User: The target is a bacterial nucleotidyltransferase: MTGSDLRWLQRFDNFQRALSELEQQGLIQDFEFTDELAWNLLKDYLTHQGIASIVGSRDATRLAFQNELIADGETWMAMIRSRNQSSHTDNLDQAQAIAHDVIARFHPAFCALREQFAALADSSP

The starting binder is a nanobody, numbered sequentially along its chain: EVQLVESGGGVVQPGGSLRLSCVASRIIPDLKNVAWYRQTPGNQRDWLATIFRKLRDTYADSVKGRFTVSRDNAKNTVYLQMNSLRPEDTALYYCRDSLNGYWGQGTLVTVSS

The two are predicted to dock like this:
């Protein structure tokens, strides 16, 4: 490998790393925002049904599972853990693992939530 | 096809009692969580009470202590027992499947003074 080959190859490697970080940071940030809205949706609906004093995402998730608004309690608990990890991670491997879980597990769980609440919203009050 | 049917409405004097029924059709074999609402003309439906399969029953402050929800799983039916009725309880009463979102047609309660 020559010195001129090393320069553009190093530039290309740095570009690829930066692009991967841009993709992961955007995905993780969107996951965090989506999760915040999702558990508050669960909270607001359960509150509308008369359940008082729902505190935080863990409580909303547990009650939603008990009330069958969500079916996959394990995935939703994993979202809580991943949310806590993502706020403090500088580790690229950990960020990649979270981003993978967002695509493979968490996005399908949000889609299922959308379907559940679309059915409720379509039934005019 | 109607999935929920309310019945038991009628005319009653202040202080009286009525028992409303919410019967699920055979298309819904296992009615789980049911909410009761009421509506007066020109107004939105007001939530009154929810019976849960796995959580404690809940009530709006306006009816707490006077109204009671119950269920009979063998009949796939939920009830609203209304005691100490007041003229302001006059409304069209609805049940709703809180999980699937279905509404009944409503049953009219009139409390005349």
């Amino acid at each position: 490998m020559t010195g001129s080959d090393l320069r553009w190859l190093q530039r290309f490697d740095n570009f690829q790393r930066a692009l991967s970080e841009l993709e992961q940071q955007g995905l993780i940030q969107d996951f965090e925002f989506t999760d915040e809205l999702a558990w508050n949706l669960l909270k607001d609906y359960l509150t509308h049904q008369g359940i008082a004093s729902i505190v935080g995402s863990r409580d909303a998730t547990r009650l939603a599972f008990q009330n069958e608004l969500i079916a996959d309690g394990e995935t939703w608990m994993a979202m809580i853990r991943s949310r806590n990890q993502s706020s403090h991670t500088d580790n690229l491997d950990q960020a990649q693992a979270i981003a993978h879980d967002v695509i493979a597990r968490f996005h399908p769980a949000f889609c299922a939530l959308r379907e559940q609440f679309a059915a409720l919203a379509d039934s005019s009050p | 096809e109607v999935q929920l049917v309310e019945s038991g409405g009628g005319v009653v004097q202040p202080g009286g009692s009525l028992r409303l029924s919410c019967v699920a059709s055979r298309i819904i074999p296992d009615l789980k969580n049911v909410a009761w609402y009421r509506q007066t003309p020109g107004n939105q439906r007001d939530w009154l009470a929810t019976i849960f399969r796995k959580l404690r029953d809940t009530y709006a402050d306006s009816v707490k202590g006077r109204f009671t929800v119950s269920r009979d799983n063998a009949k796939n039916t939920v009830y609203l027992q209304m005691n100490s009725l007041r003229p302001e309880d006059t409304a069209l009463y609805y049940c709703r499947d809180s999980l699937n979102g279905y509404w009944g047609q409503g049953t009219l309660v009139t409390v005349s003074s």

Reply: All structures and binding outcomes here are computed predictions, not assay results.

User: In the first round, is F52L, in the binder's CDR2, predicted to hurt binding?

Reply: Yes, it hurts predicted binding. F52 rests against the target's I51 and N67, while the leucine variant has no reliable placement. Leucine is also hydrophobic, but probably cannot replace the broad, flat ring. The starting design stays.

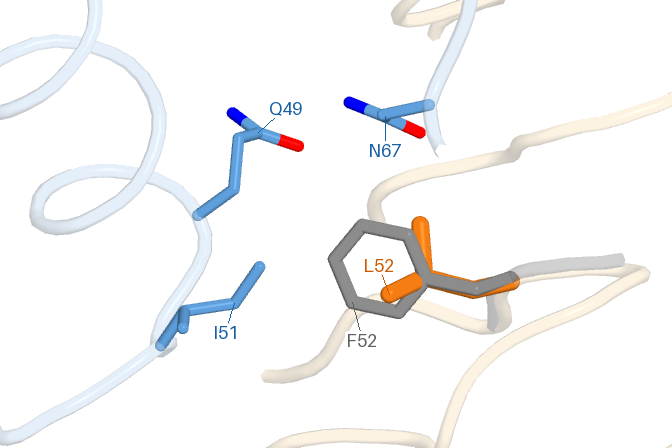
F52L overlaid on the earlier pose near target Q49, I51 and N67, with the old side chain gray, the new one orange and target residues blue. Each close-up shows one of several predicted models, with close polar atoms joined by dashes; the text goes by what most predictions agree on, which may be fewer bonds.

User: Could S98Q, in CDR3, give the binder a tighter hold?

Reply: Yes, a tighter predicted hold. Position 98 keeps its backbone hydrogen bond to target Y45, but trades serine's hydrogen bond with target Q49 for packing against it. Binder T50 and F52 also settle against Q49, though Y37 and T50 lose bonds to its side chain. The longer glutamine may fill this space better. S98Q is carried forward.

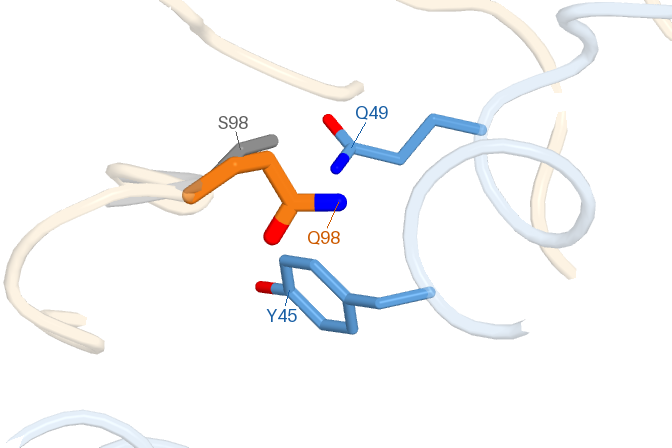
S98Q beside target Y45 and Q49.

User: In the model, does R96A/Q98N/N100D/G101S, all in CDR3, tighten or loosen the complex?

Reply: It loosens the modelled complex greatly, leaving no dependable pose. Beforehand, R96 hydrogen-bonds to target Y45, L120 and S123, Q98 meets Y45 and Q49, N100 grazes L120, and G101's backbone bonds to S123. This round cannot separate the edits' effects, and all are dropped.

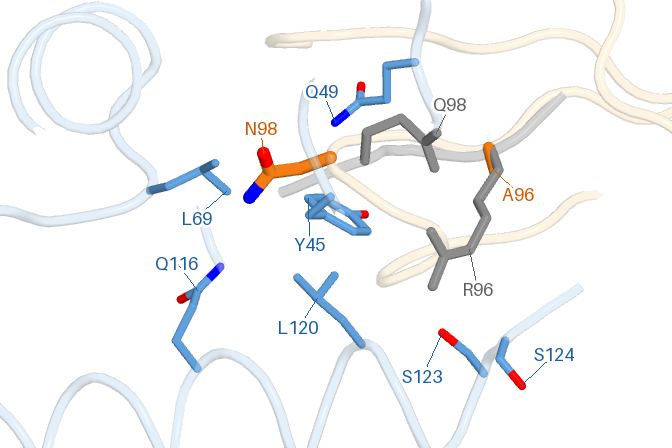
Q98N and R96A overlaid on the earlier pose near target Y45, Q49, L120 and S123.

User: Is the F52A variant predicted to bind more strongly?

Reply: No, it appears to bind far more weakly. In the best design so far, F52 lies against target Q49 and I51. Alanine leaves only a methyl group, presumably opening a gap, and the binder finds no convincing position. F52 stays.

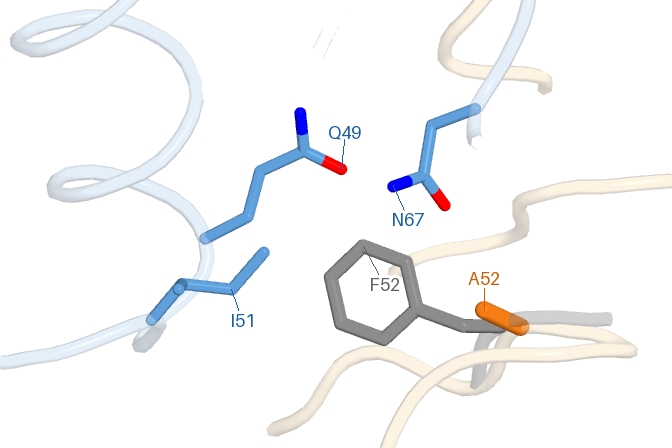
F52A overlaid on the earlier pose near target Q49, I51 and N67.

User: Does L99N, in CDR3, hurt binding?

Reply: No, it is predicted to help. Leucine leans on target E68 and L69, whereas asparagine hydrogen-bonds to the backbone of target N67. The bond from position 99's backbone to target Q116 remains. Binder N33 also gains a bond to N67's backbone and Q98 one to target Q49, while T50 loses its bond to Q49's backbone. An amide seems to suit this polar spot, and L99N is kept.

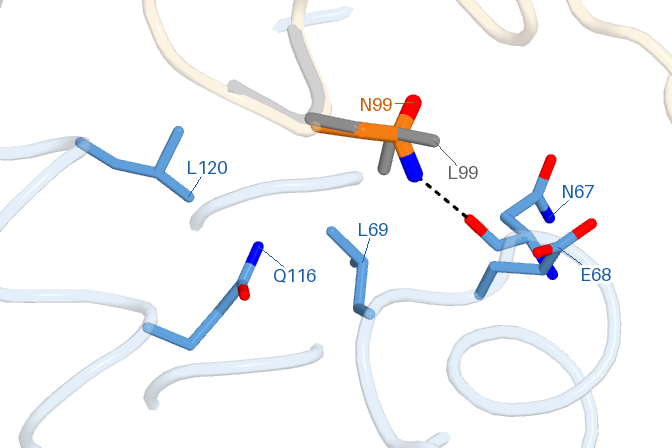
L99N among target N67, E68, L69 and Q116.

User: Could G101A, also in CDR3, tighten the hold?

Reply: No, the computed hold is looser. Alanine keeps glycine's backbone bond to target S123 and adds contact with target L120, so the contacts don't explain the loss. Perhaps the loop needs glycine's small size or backbone freedom. G101 stays.

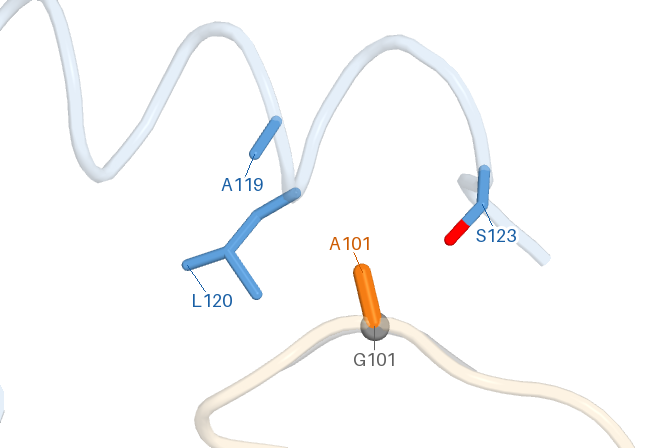
G101A near target A119, L120 and S123, with the old binder overlaid on the new pose.

User: Does R96I tighten or loosen the modelled complex?

Reply: It loosens it sharply in the model, and no trustworthy pose emerges. R96 hydrogen-bonds to the side chains of target Y45 and S123 and the backbones of L120 and S123. Isoleucine's short, nonpolar side chain can supply none of this, which likely explains the loss. R96 stays.

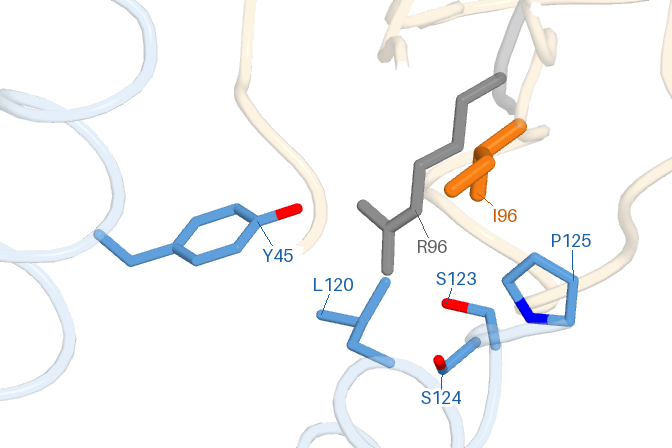
R96I near target Y45, L120 and S123.

User: Is G101S predicted to bind more strongly?

Reply: No, it appears much weaker, with no settled placement. Glycine reaches target S123 through its backbone, so it needs no hydroxyl for that bond. With alanine also unfavorable, there may be little room for a side chain here. The edit is dropped.

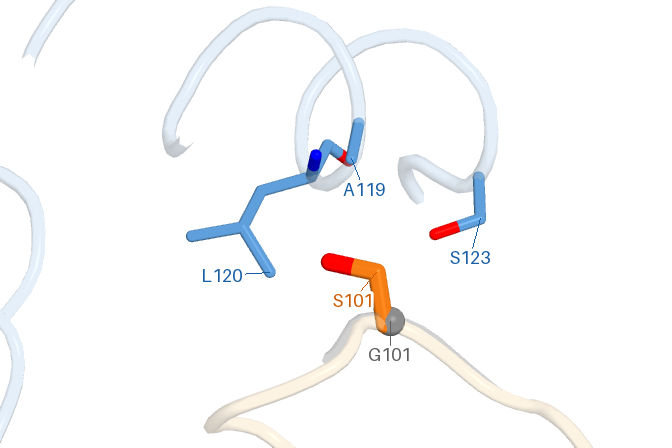
G101S overlaid on the earlier pose near target A119, L120 and S123.

User: Does N33S/R56K/T58N/N99L, spanning all three CDRs, hurt binding?

Reply: Yes, predicted binding suffers badly, and the pose becomes uncertain. Binder N33 and N99 both hydrogen-bond to target N67, T58 meets target Q49 and G50, and R56 has no consistent partner. N99L reverses an earlier gain, but the blame cannot be assigned to one edit. None is kept.

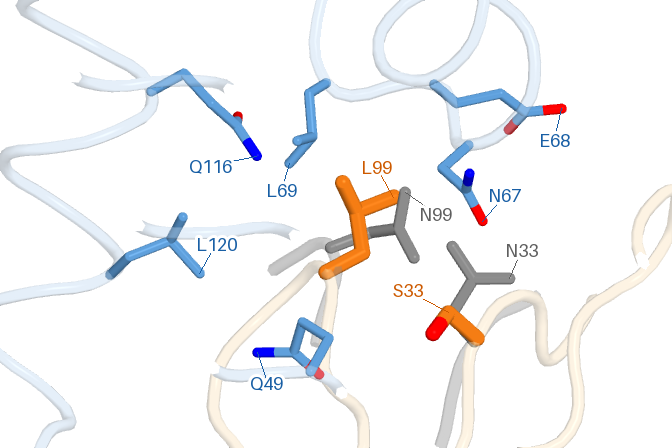
N99L and N33S near target N67, E68, L69 and Q116.

User: Could Q98M give a tighter hold?

Reply: No, a far looser predicted hold, without a credible pose. Q98 now both presses against target Q49 and hydrogen-bonds to it. Methionine has similar reach but no amide, suggesting that this position needs polarity as well as length. Q98 stays.

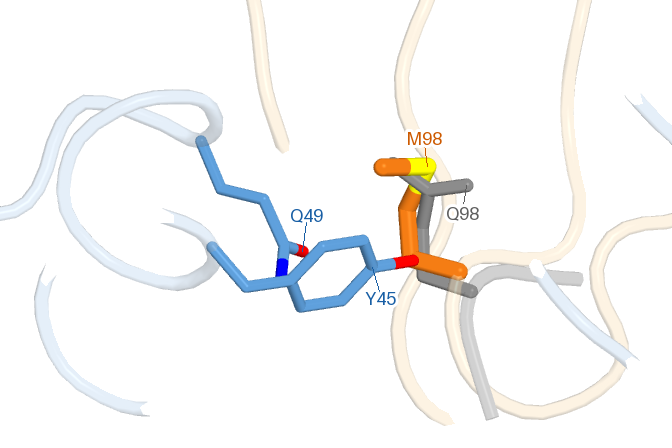
Q98M beside target Y45 and Q49.

User: In the model, does F52Y tighten or loosen the complex?

Reply: It loosens the modelled complex greatly, and the binder cannot be placed reliably. F52 nestles among target Q49, I51 and N67. Tyrosine keeps the ring, so its added hydroxyl probably crowds the site or is buried without a partner. F52 stays.

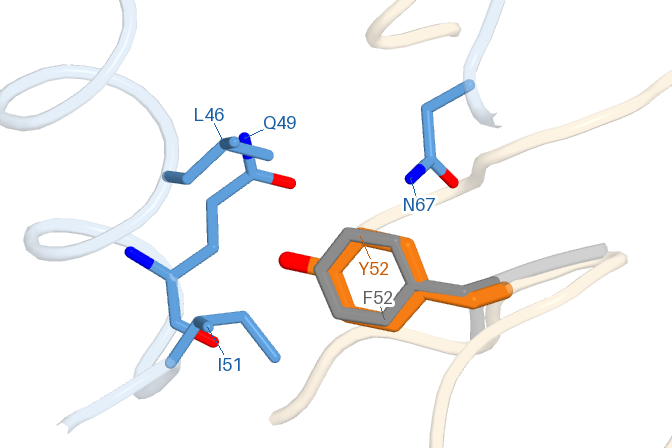
F52Y overlaid on the earlier pose near target L46, Q49, I51 and N67.

User: Is the N99T variant predicted to bind more strongly?

Reply: No, it appears weaker. Threonine preserves the backbone bond to target Q116 but loses asparagine's bond to the backbone of target N67. Binder N33 loses its bond to that backbone too, and Q98 its bond to target Q49. Polarity alone seems insufficient, perhaps because threonine's hydroxyl falls short. N99 stays.

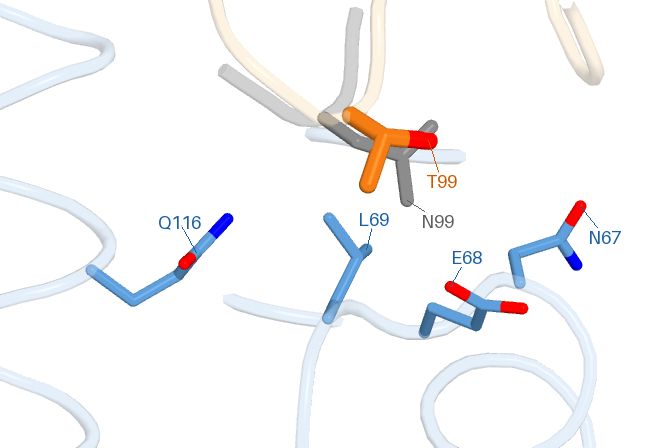
N99T among target N67, E68, L69 and Q116.

User: Does R53M, in CDR2, hurt binding?

Reply: No, it helps in the prediction. Arginine has no lasting target contact, while methionine lies against target N67 and E68 and bonds to N67 through its backbone. Binder K54 gains a backbone bond to N67 too, and F52 reaches target L46, although some contacts go, including binder Y37's bond to target H48. The uncharged, flexible side chain may let CDR2 sit closer. R53M is carried forward.

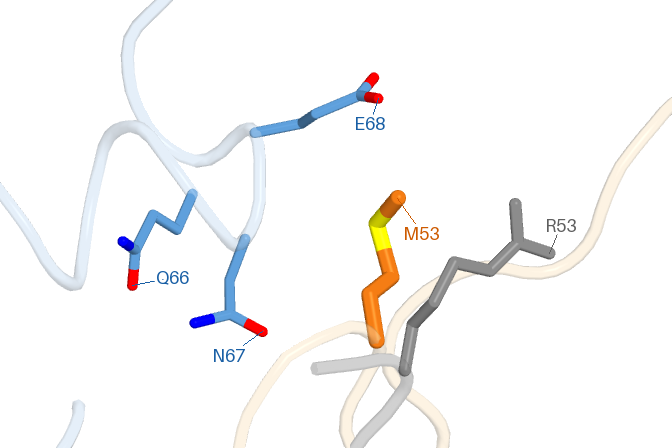
R53M beside target Q66, N67 and E68.

User: Could A35G, in CDR1, give a tighter hold?

Reply: No, the expected hold is looser. Alanine only brushes target Q49, and glycine makes no regular contact. Binder T50 loses a hydrogen bond to Q49 and F52 loses touch with target L46, despite small gains elsewhere. The methyl may support its neighbors in this design. The edit is not kept.

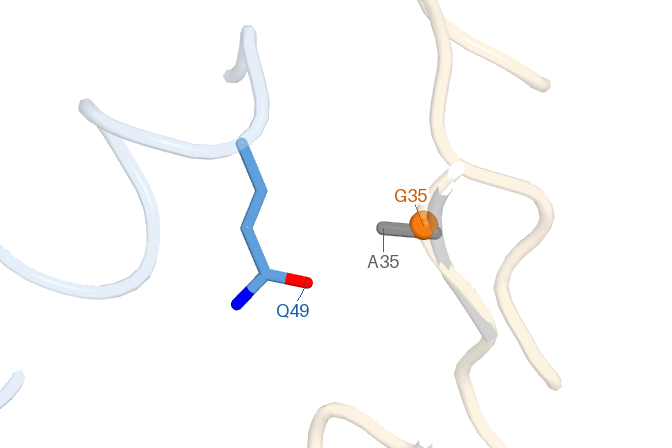
A35G near target Q49.

User: Does L55I, in CDR2, tighten or loosen the modelled complex?

Reply: It loosens it severely in the model, leaving the pose unresolved. L55 sits on a hydrophobic patch formed by target I51 and L63. Isoleucine is the same size but branches nearer the backbone, so shape is the likely problem. The edit is dropped.

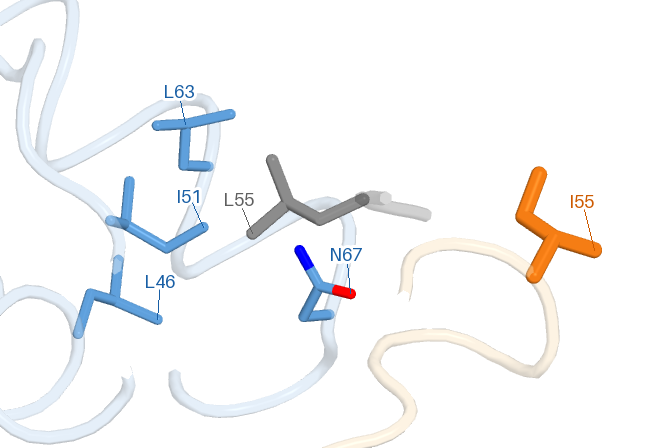
L55I overlaid on the earlier pose near target I51 and L63.

User: Is K32N/F52Q/K54N/R96L, across the three CDRs, predicted to bind more strongly?

Reply: No, it appears far weaker and has no dependable placement. The edits remove K32's salt bridge with target E68, F52's ring against target L46, Q49 and I51, K54's side chain beside target Q66, and R96's hydrogen-bonding group. Several losses could contribute, and all the edits are discarded.

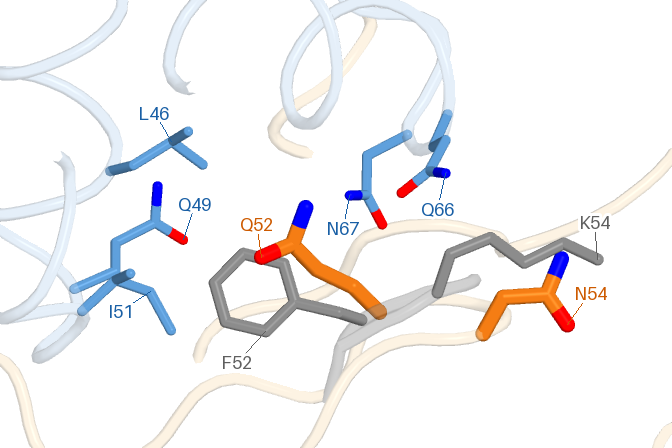
F52Q and K54N overlaid on the earlier pose near target Q49, I51, Q66 and N67.

User: Does K32N alone, in CDR1, hurt binding?

Reply: Yes, it hurts predicted binding greatly, with no convincing pose. Lysine lies along target E68 and pairs with its negative charge. Asparagine is shorter and neutral, so the missing salt bridge is a plausible cause. K32 stays.

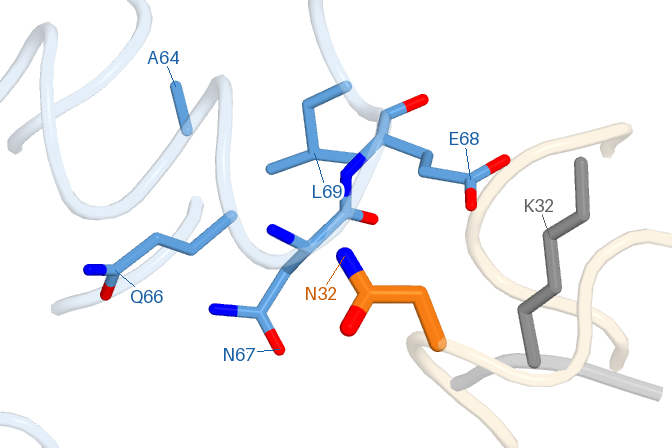
K32N overlaid on the earlier pose near target N67, E68 and L69.

User: Could N33S/A35G/L55F/N100R, spread over the three CDRs, give a tighter hold?

Reply: Yes, a tighter predicted hold. F55 covers target I51 and L63 as leucine did. S33 gives up asparagine's bond to target N67's backbone, G35 loses a faint touch on target Q49, and R100, like asparagine, only skims target A119 and L120. Binder W47 gains contact with target G50 and F52 with N67, while F52 leaves target L46 and T58 leaves I51. The larger ring may fill the hydrophobic patch better, but the contacts give no clear explanation and no edit is isolated. All are kept, including A35G, which was unfavorable alone.

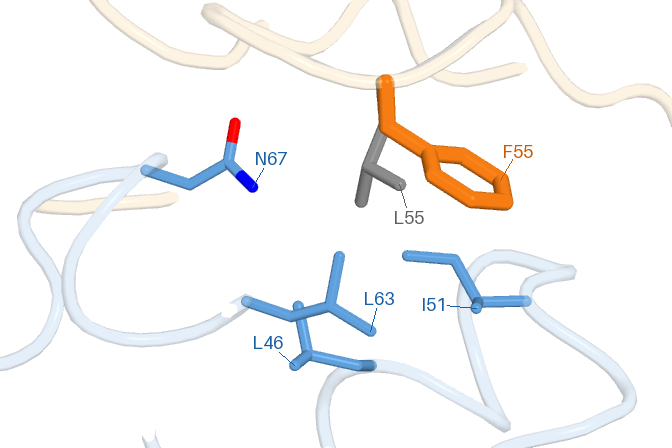
L55F near target L46, I51, L63 and N67.

User: Which design is best overall?

Reply: The one carrying N33S/A35G/R53M/L55F/S98Q/L99N/N100R. It is predicted to bind far better than the start, with moderate confidence in its modelled interface.

Its sequence is: EVQLVESGGGVVQPGGSLRLSCVASRIIPDLKSVGWYRQTPGNQRDWLATIFMKFRDTYADSVKGRFTVSRDNAKNTVYLQMNSLRPEDTALYYCRDQNRGYWGQGTLVTVSS

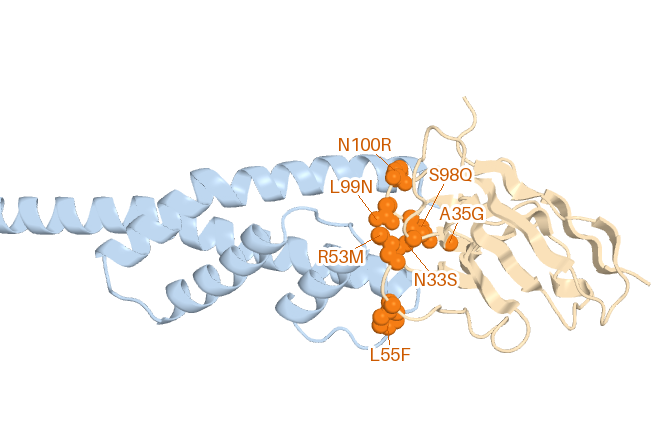
The whole final complex, with the target pale blue, the binder pale orange and side chains that differ from the start as orange spheres.

User: What does this target want from a binder?

Reply: The predictions favor hydrophobic side chains of particular shapes in CDR2: phenylalanine at 52 against target Q49, I51 and N67, methionine at 53 along N67 and E68, and leucine or phenylalanine at 55 over I51 and L63.

Around these they favor well-placed polar groups: lysine at 32 for target E68, arginine at 96 for Y45, L120 and S123, glutamine at 98 for Y45 and Q49, and asparagine at 99 for the backbone of N67 and E68. Glycine suits 101, beside target S123. Binder W47, T50 and T58 also meet the target around Q49 and G50, and Y37 and W103 meet P125, though no round isolates their contributions.

The predictions disfavor shrinking or hydroxylating F52, branching near the backbone at 55 or 99, removing the charge at 32 or 96, replacing Q98's amide with a nonpolar group, and adding a side chain at 101. Even swaps that look conservative can carry a large predicted cost on this target.